# Reshaping a nanobody against AcpXL

Our target was AcpXL, an acyl carrier protein from Gammaproteobacteria. The site in question took in its K13 to Q16, a largely helical stretch from D34 to D47, and R55. There, hydrophobic M36, I39 and F43 lay among acidic side chains.

Target sequence: MTTLERLQALLVKHNQVTHGDLVPAASLEALGLDSMDTIDLLFNIEDEFNITVPRDQAPLKTLQDVVDYIDRLVSEQHVQPAIEERGP

The binder was a nanobody of 118 residues, numbered here sequentially rather than by an antibody scheme.

Starting sequence: QVQLVETGGGLVQAGGSLRLSCATSGFTSDDPIRGWYRQAPGKERELVASIRTDGRTEYADSVKGRFTISRDNAKNTISLEMNSLKPDDTAVYYCNIRPGRRGRGDNWGQGTQVTVSS

The two are predicted to dock like this:
């Protein structure tokens, strides 16, 4: 399953959003997520992808922005626990 | 039907402290997340603190380090400890819960007024 597909499943399950509305360019605000929904989604993402999201978050506006951020964090955090996981 | 009753507001001098409490009934077990919002006159309601069932918390930057949210599942309450209060914290404070799959979050109480004088 792609990162987008997994994220869409979380949103459908937890936020009563129609799957057809979850296109990559979709605005998170326009999907009807308030601040508490967004925080809940953040924790669901951490649990689903087994990652830690830094609390110094950049503002994320679209579903694709979230996908890109998740993919980056997965890449950085799921490299084997060896010294070389530190990138340049 | 979920009922939310906020208490603990009042008038306090800048630098003072207040402890808000929210009694909940209805869907109070296993809700995924609860929070405190505030609404100042002419402004939109904003989330200031949230706490999950597992105890993880988040705070708005404007209150971080000054406010502490907690929950007591045995008493079906959530609380907001507010320290180092500022005039900008003046607002009506509301608690809210996110009932699982029902998800709308339209259950708002009357709120409790917090007024911070300089």
């Amino acid at each position: 399953m792609t990162t987008l597909e997994r994220l869409q499943a979380l949103l459908v399950k937890h936020n009563q959003v129609t799957h057809g509305d979850l296109v990559p360019a979709a605005s998170l605000e326009a999907l009807g997520l308030d601040s508490m929904d967004t925080i809940d989604l953040l924790f669901n993402i951490e649990d689903e992808f087994n990652i830690t999201v830094p609390r110094d978050q950049a503002p994320l506006k679209t579903l694709q922005d979230v996908v890109d951020y998740i993919d980056r964090l997965v890449s950085e955090q799921h490299v084997q626990p060896a010294i070389e996981e530190r990138g340049p | 039907q979920v009922q939310l009753v906020e208490t603990g507001g009042g008038l306090v001098q800048a630098g003072g402290s207040l402890r808000l409490s929210c009694a909940t009934s209805g869907f109070t077990s296993d809700d995924p997340i609860r929070g405190w919002y505030r609404q100042a006159p002419g402004k939109e309601r904003e989330l200031v603190a949230s706490i999950r069932t597992d105890g993880r918390t988040e705070y708005a930057d404007s209150v971080k380090g000054r406010f502490t949210i907690s929950r007591d599942n045995a008493k079906n309450t959530i609380s907001l400890e507010m320290n180092s209060l500022k005039p900008d914290d003046t607002a009506v404070y509301y608690c809210n819960i996110r009932p699982g799959r029902r998800g709308r979050g339209d259950n708002w109480g009357q709120g409790t007024q917090v007024t911070v004088s300089s």

Every structure and every shift in binding came from computation, not experiment. Each step made several changes to the running best, at first the starting design, so no change was tested alone.

## Step 1: G35S and S50R

We began with G35S in CDR1 and S50R in CDR2. The starting design had no reliable pose, so neither old residue had known partners. As I read the prediction, the pair was a loss for binding. The variant also lacked a dependable pose, leaving no contacts to explain why.

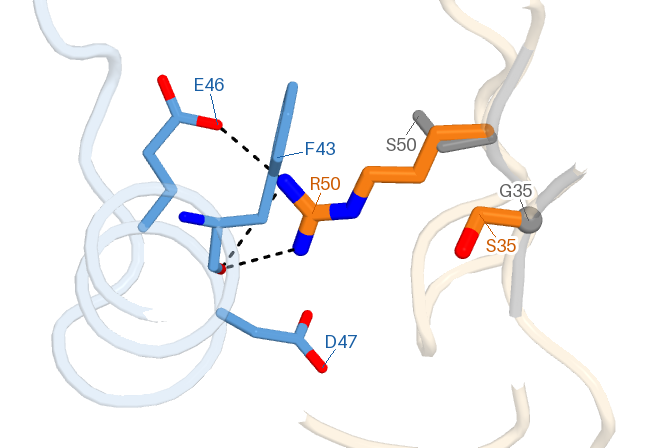
S50R and G35S with target F43, E46 and D47, the old binder overlaid on the new pose; in close-ups, old side chains are gray, new ones orange and target residues blue. Here and below, any dashes link polar atoms that lie close in one sampled model; a bond that most other predictions lack is treated as absent in the text.

## Step 2: R52Y and R101L

Next, two arginines without assigned contacts changed: R52Y in CDR2 and R101L in CDR3. Carrying these, the binder was predicted to bind worse than the running best. Its placement stayed uncertain. Shedding positive charge might hurt against an acidic target, but that was conjecture.

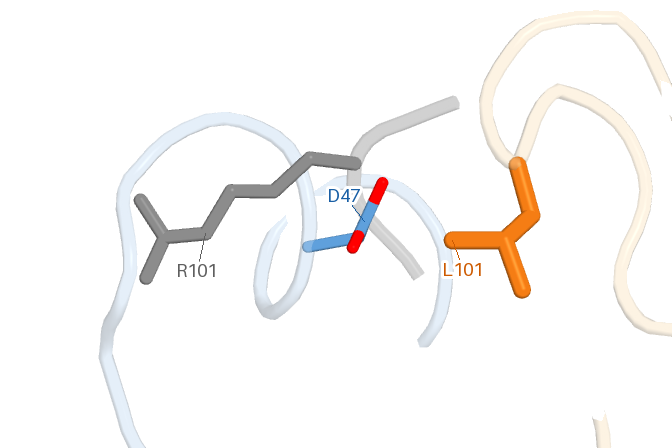
R101L with target D47, the old binder overlaid on the new pose.

## Step 3: S50T and R52K

S50T and R52K were conservative CDR2 changes, again with no known partners. The variant was expected to bind the target less tightly than the running best. It kept both hydroxyl and charge, but no trustworthy pose emerged to suggest a cause.

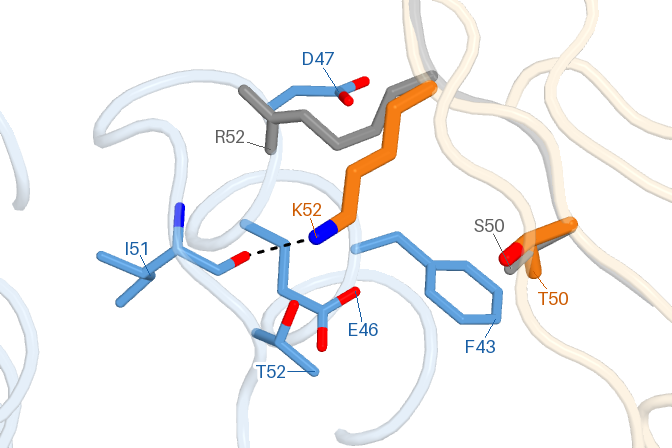
R52K and S50T with target F43, E46 and D47, the old binder overlaid on the new pose.

## Step 4: G35D, R52Q, R56F and R98Q

G35D put an acid in CDR1, while R52Q and R56F in CDR2 and R98Q in CDR3 removed arginines, all with contacts still unknown. There was reason to expect that these changes made binding weaker. The pose remained unresolved, though a more negative binder plausibly suited this acidic surface poorly.

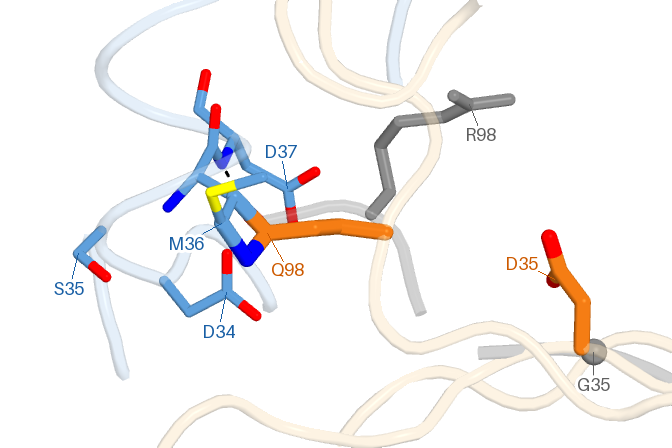
R98Q and G35D with target D34 to D37, the old binder overlaid on the new pose.

## Step 5: I33H, R52Y, E58V and I97M

These changes spanned the loops: I33H in CDR1, R52Y and E58V in CDR2, and I97M in CDR3. None of the old residues had established contacts. In the model, the variant behaved as a compromised binder. Without a credible pose, I could not say why.

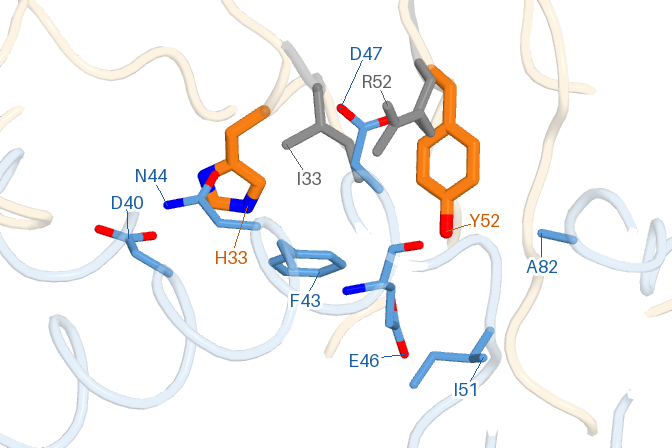
R52Y and I33H with target D40, F43 and D47, the old binder overlaid on the new pose.

## Step 6: I33L and R98K

I33L moved a side-chain branch in CDR1, and R98K exchanged cations in CDR3, both without known partners. After these changes, the binder was predicted to hold on more tightly than the running best, and it took over that role.

Now there was a pose to read. Binder L33 nestled against target M36, I39, D40 and F43. Binder K98 lay along target M36, D37 and D40, forming a salt bridge with D37 and a hydrogen bond to the H14 backbone. I inferred that leucine fitted the hydrophobic patch and lysine its acidic edge, though the credit was shared.

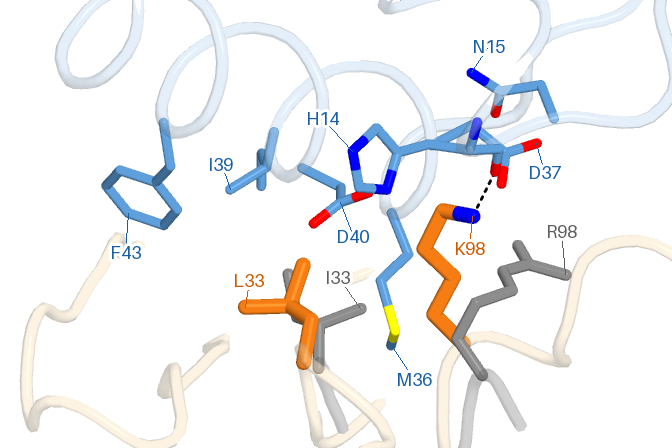
R98K and I33L with target H14, M36, D37, I39, D40 and F43.

## Step 7: L33A and R34K

In CDR1, L33A trimmed the leucine resting on target M36, I39, D40 and F43, and R34K replaced an arginine grazing M36. The way I see it, the pair was a large predicted loss for binding. The pose became unreliable, perhaps because alanine was too small to cover the patch.

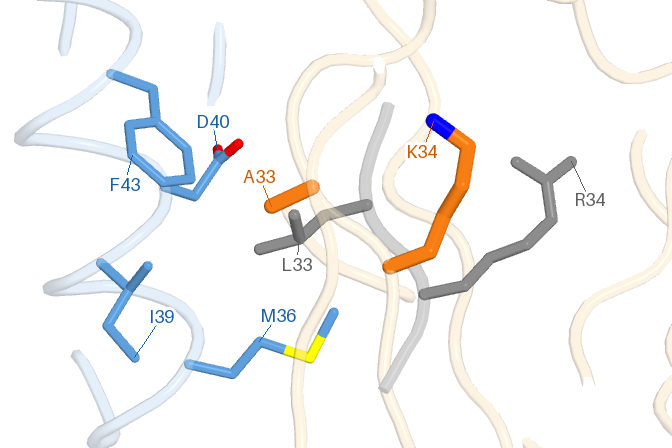
L33A and R34K with target M36, I39, D40 and F43.

## Step 8: T57Y and E58M

T57Y and E58M both fell in CDR2. Binder T57 had brushed target F43, while E58 lay against I39, F43 and R55 and formed a salt bridge with R55. Carrying both changes, the binder was computed to bind far better than the running best, and replaced it.

Binder M58 kept those three neighbors without the salt bridge, and Y57 only skimmed target F43 and R55. Methionine probably suited this greasy spot better than a partly buried carboxylate did, although the tyrosine may have contributed.

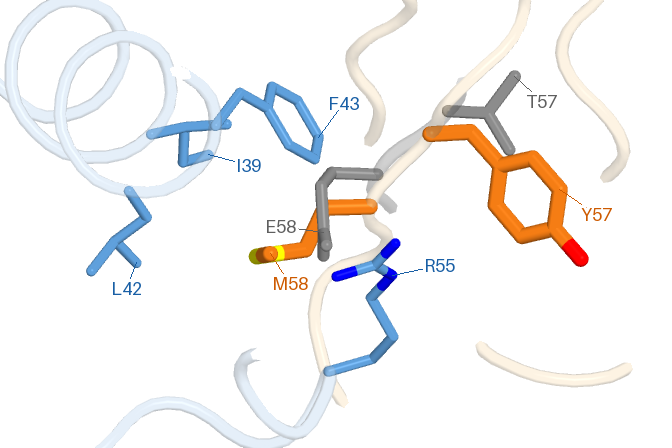
E58M and T57Y with target I39, F43 and R55.

## Step 9: R56D, M58D, N96F and K98Y

R56D and M58D changed CDR2, and N96F and K98Y changed CDR3. Binder R56 had paired with target E46 and D47, leaning on F43 and hydrogen-bonding to its backbone. M58 had covered target I39, F43 and R55, N96 had grazed M36, and K98 had bridged to D37 and hydrogen-bonded to H14 and N15.

The variant was expected to bind far less tightly than the running best. No firm pose survived. Likely culprits were aspartates facing acids and hydrophobic residues, and the missing lysine charge.

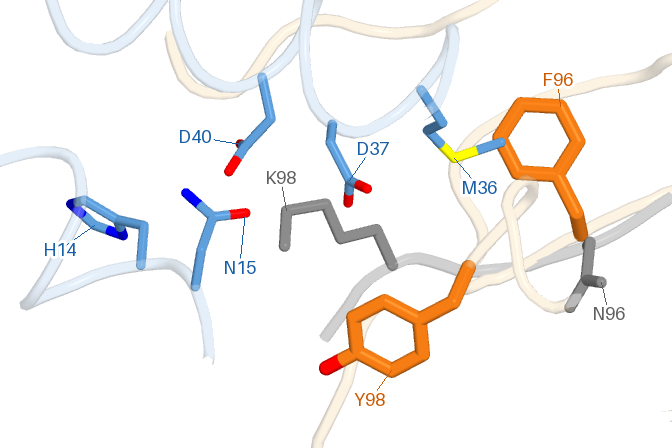
K98Y and N96F with target H14, N15, M36, D37 and D40, overlaid on the earlier pose.

## Step 10: Y57F and I97A

Y57F removed a hydroxyl from a CDR2 residue skimming target F43 and R55, and I97A shortened a CDR3 residue brushing M36. There was reason to expect much weaker binding.

Binder F57 kept its light contacts, A97 had no lasting ones, and the pose shifted. Binder R34 gained target M36 and D37, and binder Y37 reached target D34, but L33 lost M36, I39 and D40. Perhaps the old residues had helped position the loops.

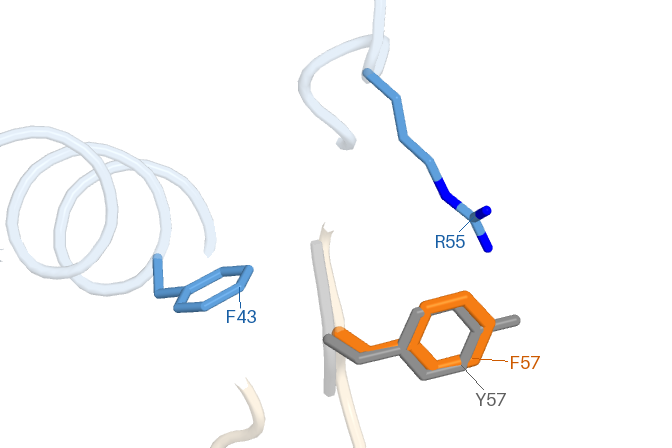
Y57F with target F43 and R55.

## Step 11: R52Q, R56Y, R102T and R104H

Here R52Q and R56Y changed CDR2, and R102T and R104H changed CDR3. Binder R52 had rested on target F43, hydrogen-bonded to N44 and paired with D47. R56 had paired with target E46 and D47, R102 had grazed Q16, and R104 had paired with D34.

The modelled variant behaved as a severely compromised binder. It docked differently, with Q52 brushing target I39 and R55 and the other three making no persistent contact. Losing so many salt bridges together probably unmoored it.

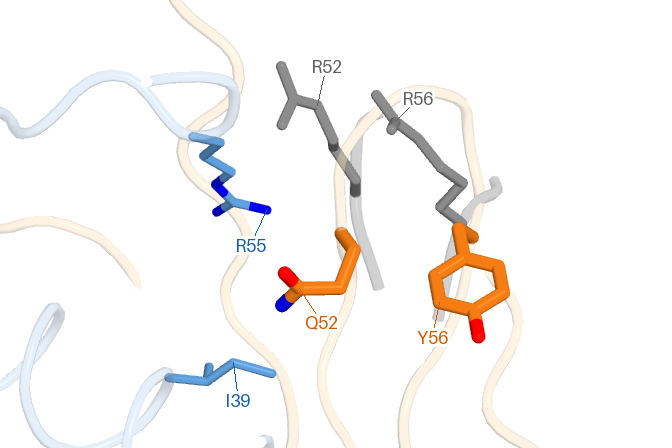
R52Q and R56Y with target I39 and R55, the old binder overlaid on the new pose.

## Step 12: R34V, R52F, K98S and R104A

R34V replaced the CDR1 residue grazing target M36. R52F, K98S and R104A replaced the binder's partners for target D47, D37 and D34, respectively. After these changes, the binder's predicted hold was far looser than the running best's.

Binder V34 and S98 still touched target M36, and F52 touched F43, but all three salt bridges vanished. New bonds from binder G100 to target D37, and from R101 to H14 and D40, apparently could not compensate.

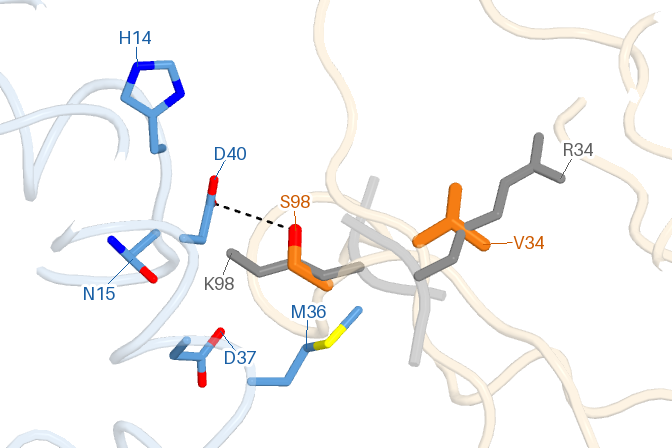
K98S and R34V with target H14, N15, M36, D37 and D40.

## Step 13: R52Y, K98R, R102L and R104K

R52Y and R102L replaced binder arginines touching target F43, N44 and D47, and Q16, respectively. K98R and R104K exchanged the cations facing D37 and D34. To my eye, the prediction made this a heavy loss for binding.

Binder Y52 kept only target F43, and L102 still grazed Q16. R98 paired with D34 and D37, and K104 with D37, but the hydrogen bonds to H14 and N15 were gone. That suggested charge alone was not enough at binder position 98.

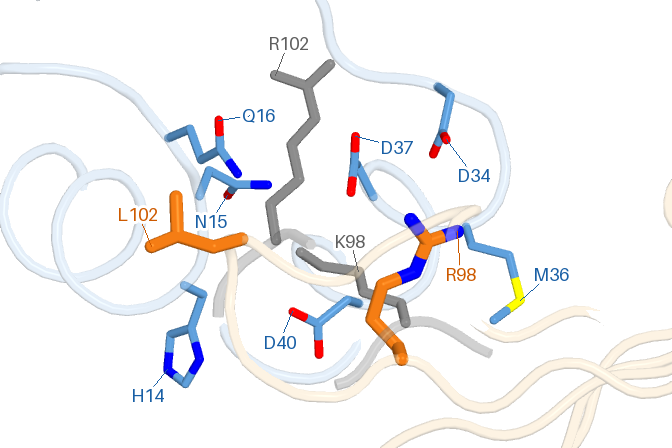
K98R and R102L with target H14, N15, Q16, D34 and D37.

## Step 14: R52A and M58I

In CDR2, R52A cut back the side chain reaching target F43, N44 and D47, and M58I altered the one covering I39, F43 and R55. Carrying these, the binder was predicted to bind far worse than the running best. It could no longer be placed reliably. Alanine may have left F43 uncovered, and branched isoleucine may have fitted less well than flexible methionine.

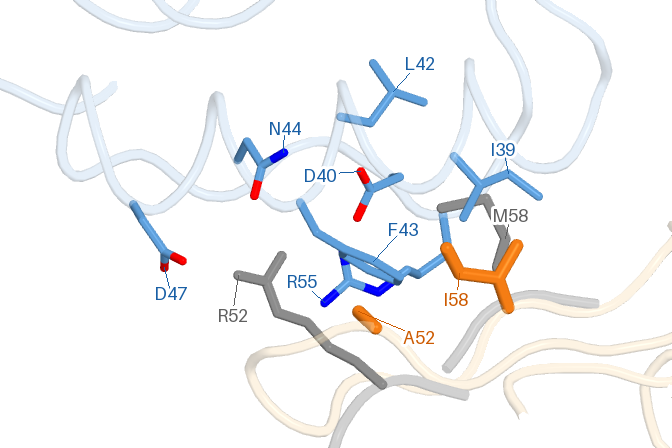
M58I and R52A with target I39, F43, D47 and R55, overlaid on the earlier pose.

## Step 15: S29F, R52H, G100I and R101G

S29F changed a CDR1 residue with no regular partner, and R52H changed the one on target F43, N44 and D47. In CDR3, G100I and R101G replaced residues brushing target K13 and H14, with R101 also skimming V12 and N15. The variant was expected to bind more tightly than the running best, and succeeded it.

Binder F29 stayed uninvolved, I100 grazed target K13 and H14, and H52 kept only F43, so the D47 bridge from this position seemed dispensable. G101 formed backbone-to-backbone hydrogen bonds with target K13 and H14. Glycine's flexibility may have allowed that approach, though any of the changes could have helped.

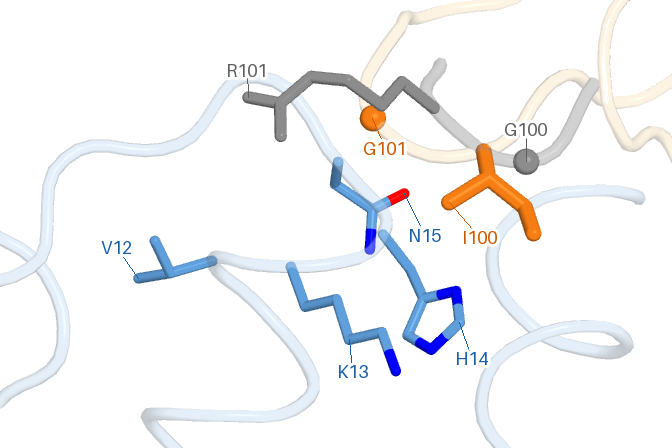
R101G and G100I with target V12, K13, H14 and N15.

## Step 16: R34Q, G35Y, S50A and R104K

R34Q, G35Y and S50A altered binder residues lightly touching target M36, with S50 also near I39. R104K changed the partner of target D34. There was reason to expect that these made binding much weaker.

Binder Y35 met target M36, bonding to its backbone, and I39, which A50 also touched. Q34 and K104 had no stable contacts. Binder L33 lost M36, and framework L47 traded target S35 and M36 for I39, while K98 gained a bridge to D40. The bulky tyrosine may have crowded out existing packing, and the lost D34 bridge may have added to the cost.

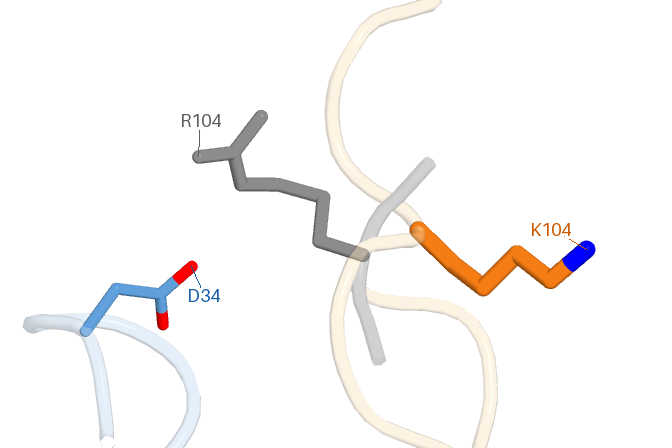
R104K with target D34.

## Step 17: L33W and Y57L

L33W enlarged the CDR1 residue on target M36, I39, D40 and F43, and Y57L replaced the CDR2 ring skimming F43 and R55. In the model, the variant behaved as a badly compromised binder. No convincing pose remained. Tryptophan was plausibly too large for the leucine's seat, although losing the tyrosine could also have mattered.

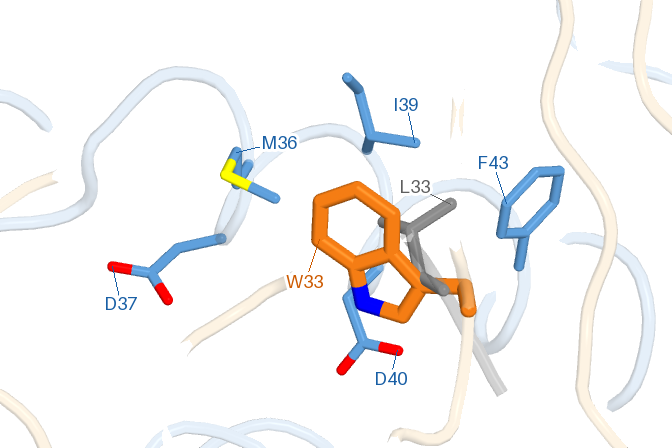
L33W with target M36, D37, I39, D40 and F43.

## Step 18: I97K and K98Y

In CDR3, I97K replaced a residue grazing target M36, and K98Y replaced the lysine bonded to H14, N15 and D37. After these changes, the binder was predicted to hold on far more loosely than the running best. The pose became doubtful. A lysine one position earlier probably pointed elsewhere and could not stand in for K98.

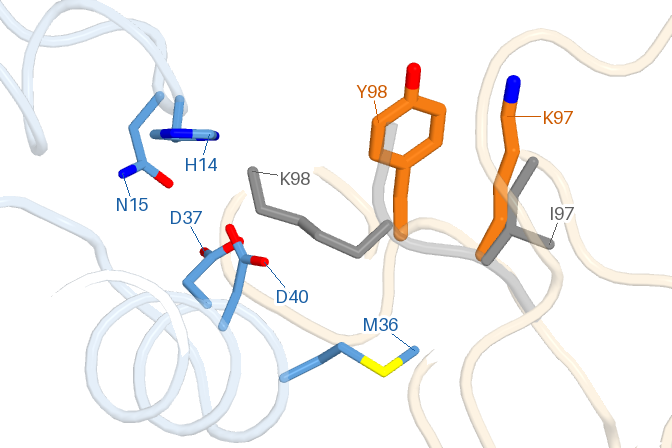
K98Y and I97K with target H14, N15, M36, D37 and D40, overlaid on the earlier pose.

## The overall best design

The best design came from step 15, carrying S29F, I33L, R52H, T57Y, E58M, R98K, G100I and R101G. It was predicted to bind far better than the start, with moderate confidence in its interface.

Final sequence: QVQLVETGGGLVQAGGSLRLSCATSGFTFDDPLRGWYRQAPGKERELVASIHTDGRYMYADSVKGRFTISRDNAKNTISLEMNSLKPDDTAVYYCNIKPIGRGRGDNWGQGTQVTVSS

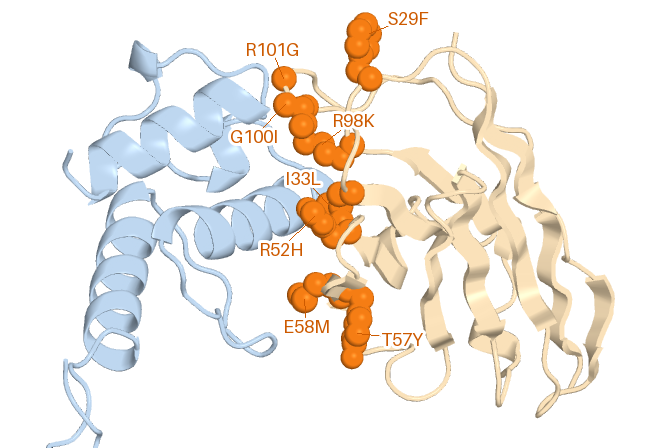
The whole final complex, with the target pale blue, the binder pale orange and side chains differing from the start as orange spheres.

## What this target wants from a binder

The predictions favored medium-sized hydrophobic side chains over target M36, I39 and F43. Binder L33 and M58 supplied them, supported by H52 on F43 and framework Y37 and L47 on M36.

Around that patch, they favored precisely placed positive charges: binder K98 at target D37, R56 at E46 and D47, and R104 at D34. They also favored the design whose G101 backbone met target K13 and H14.

They disfavored variants with alanine or tryptophan at binder position 33, tyrosine at 35, aspartates at 56 and 58, or several rim charges removed together. Every variant that gave up K98 or R104, or replaced lightly touching Y57 or I97, was also predicted to be weaker. Because changes always came in groups, these preferences remained inferences.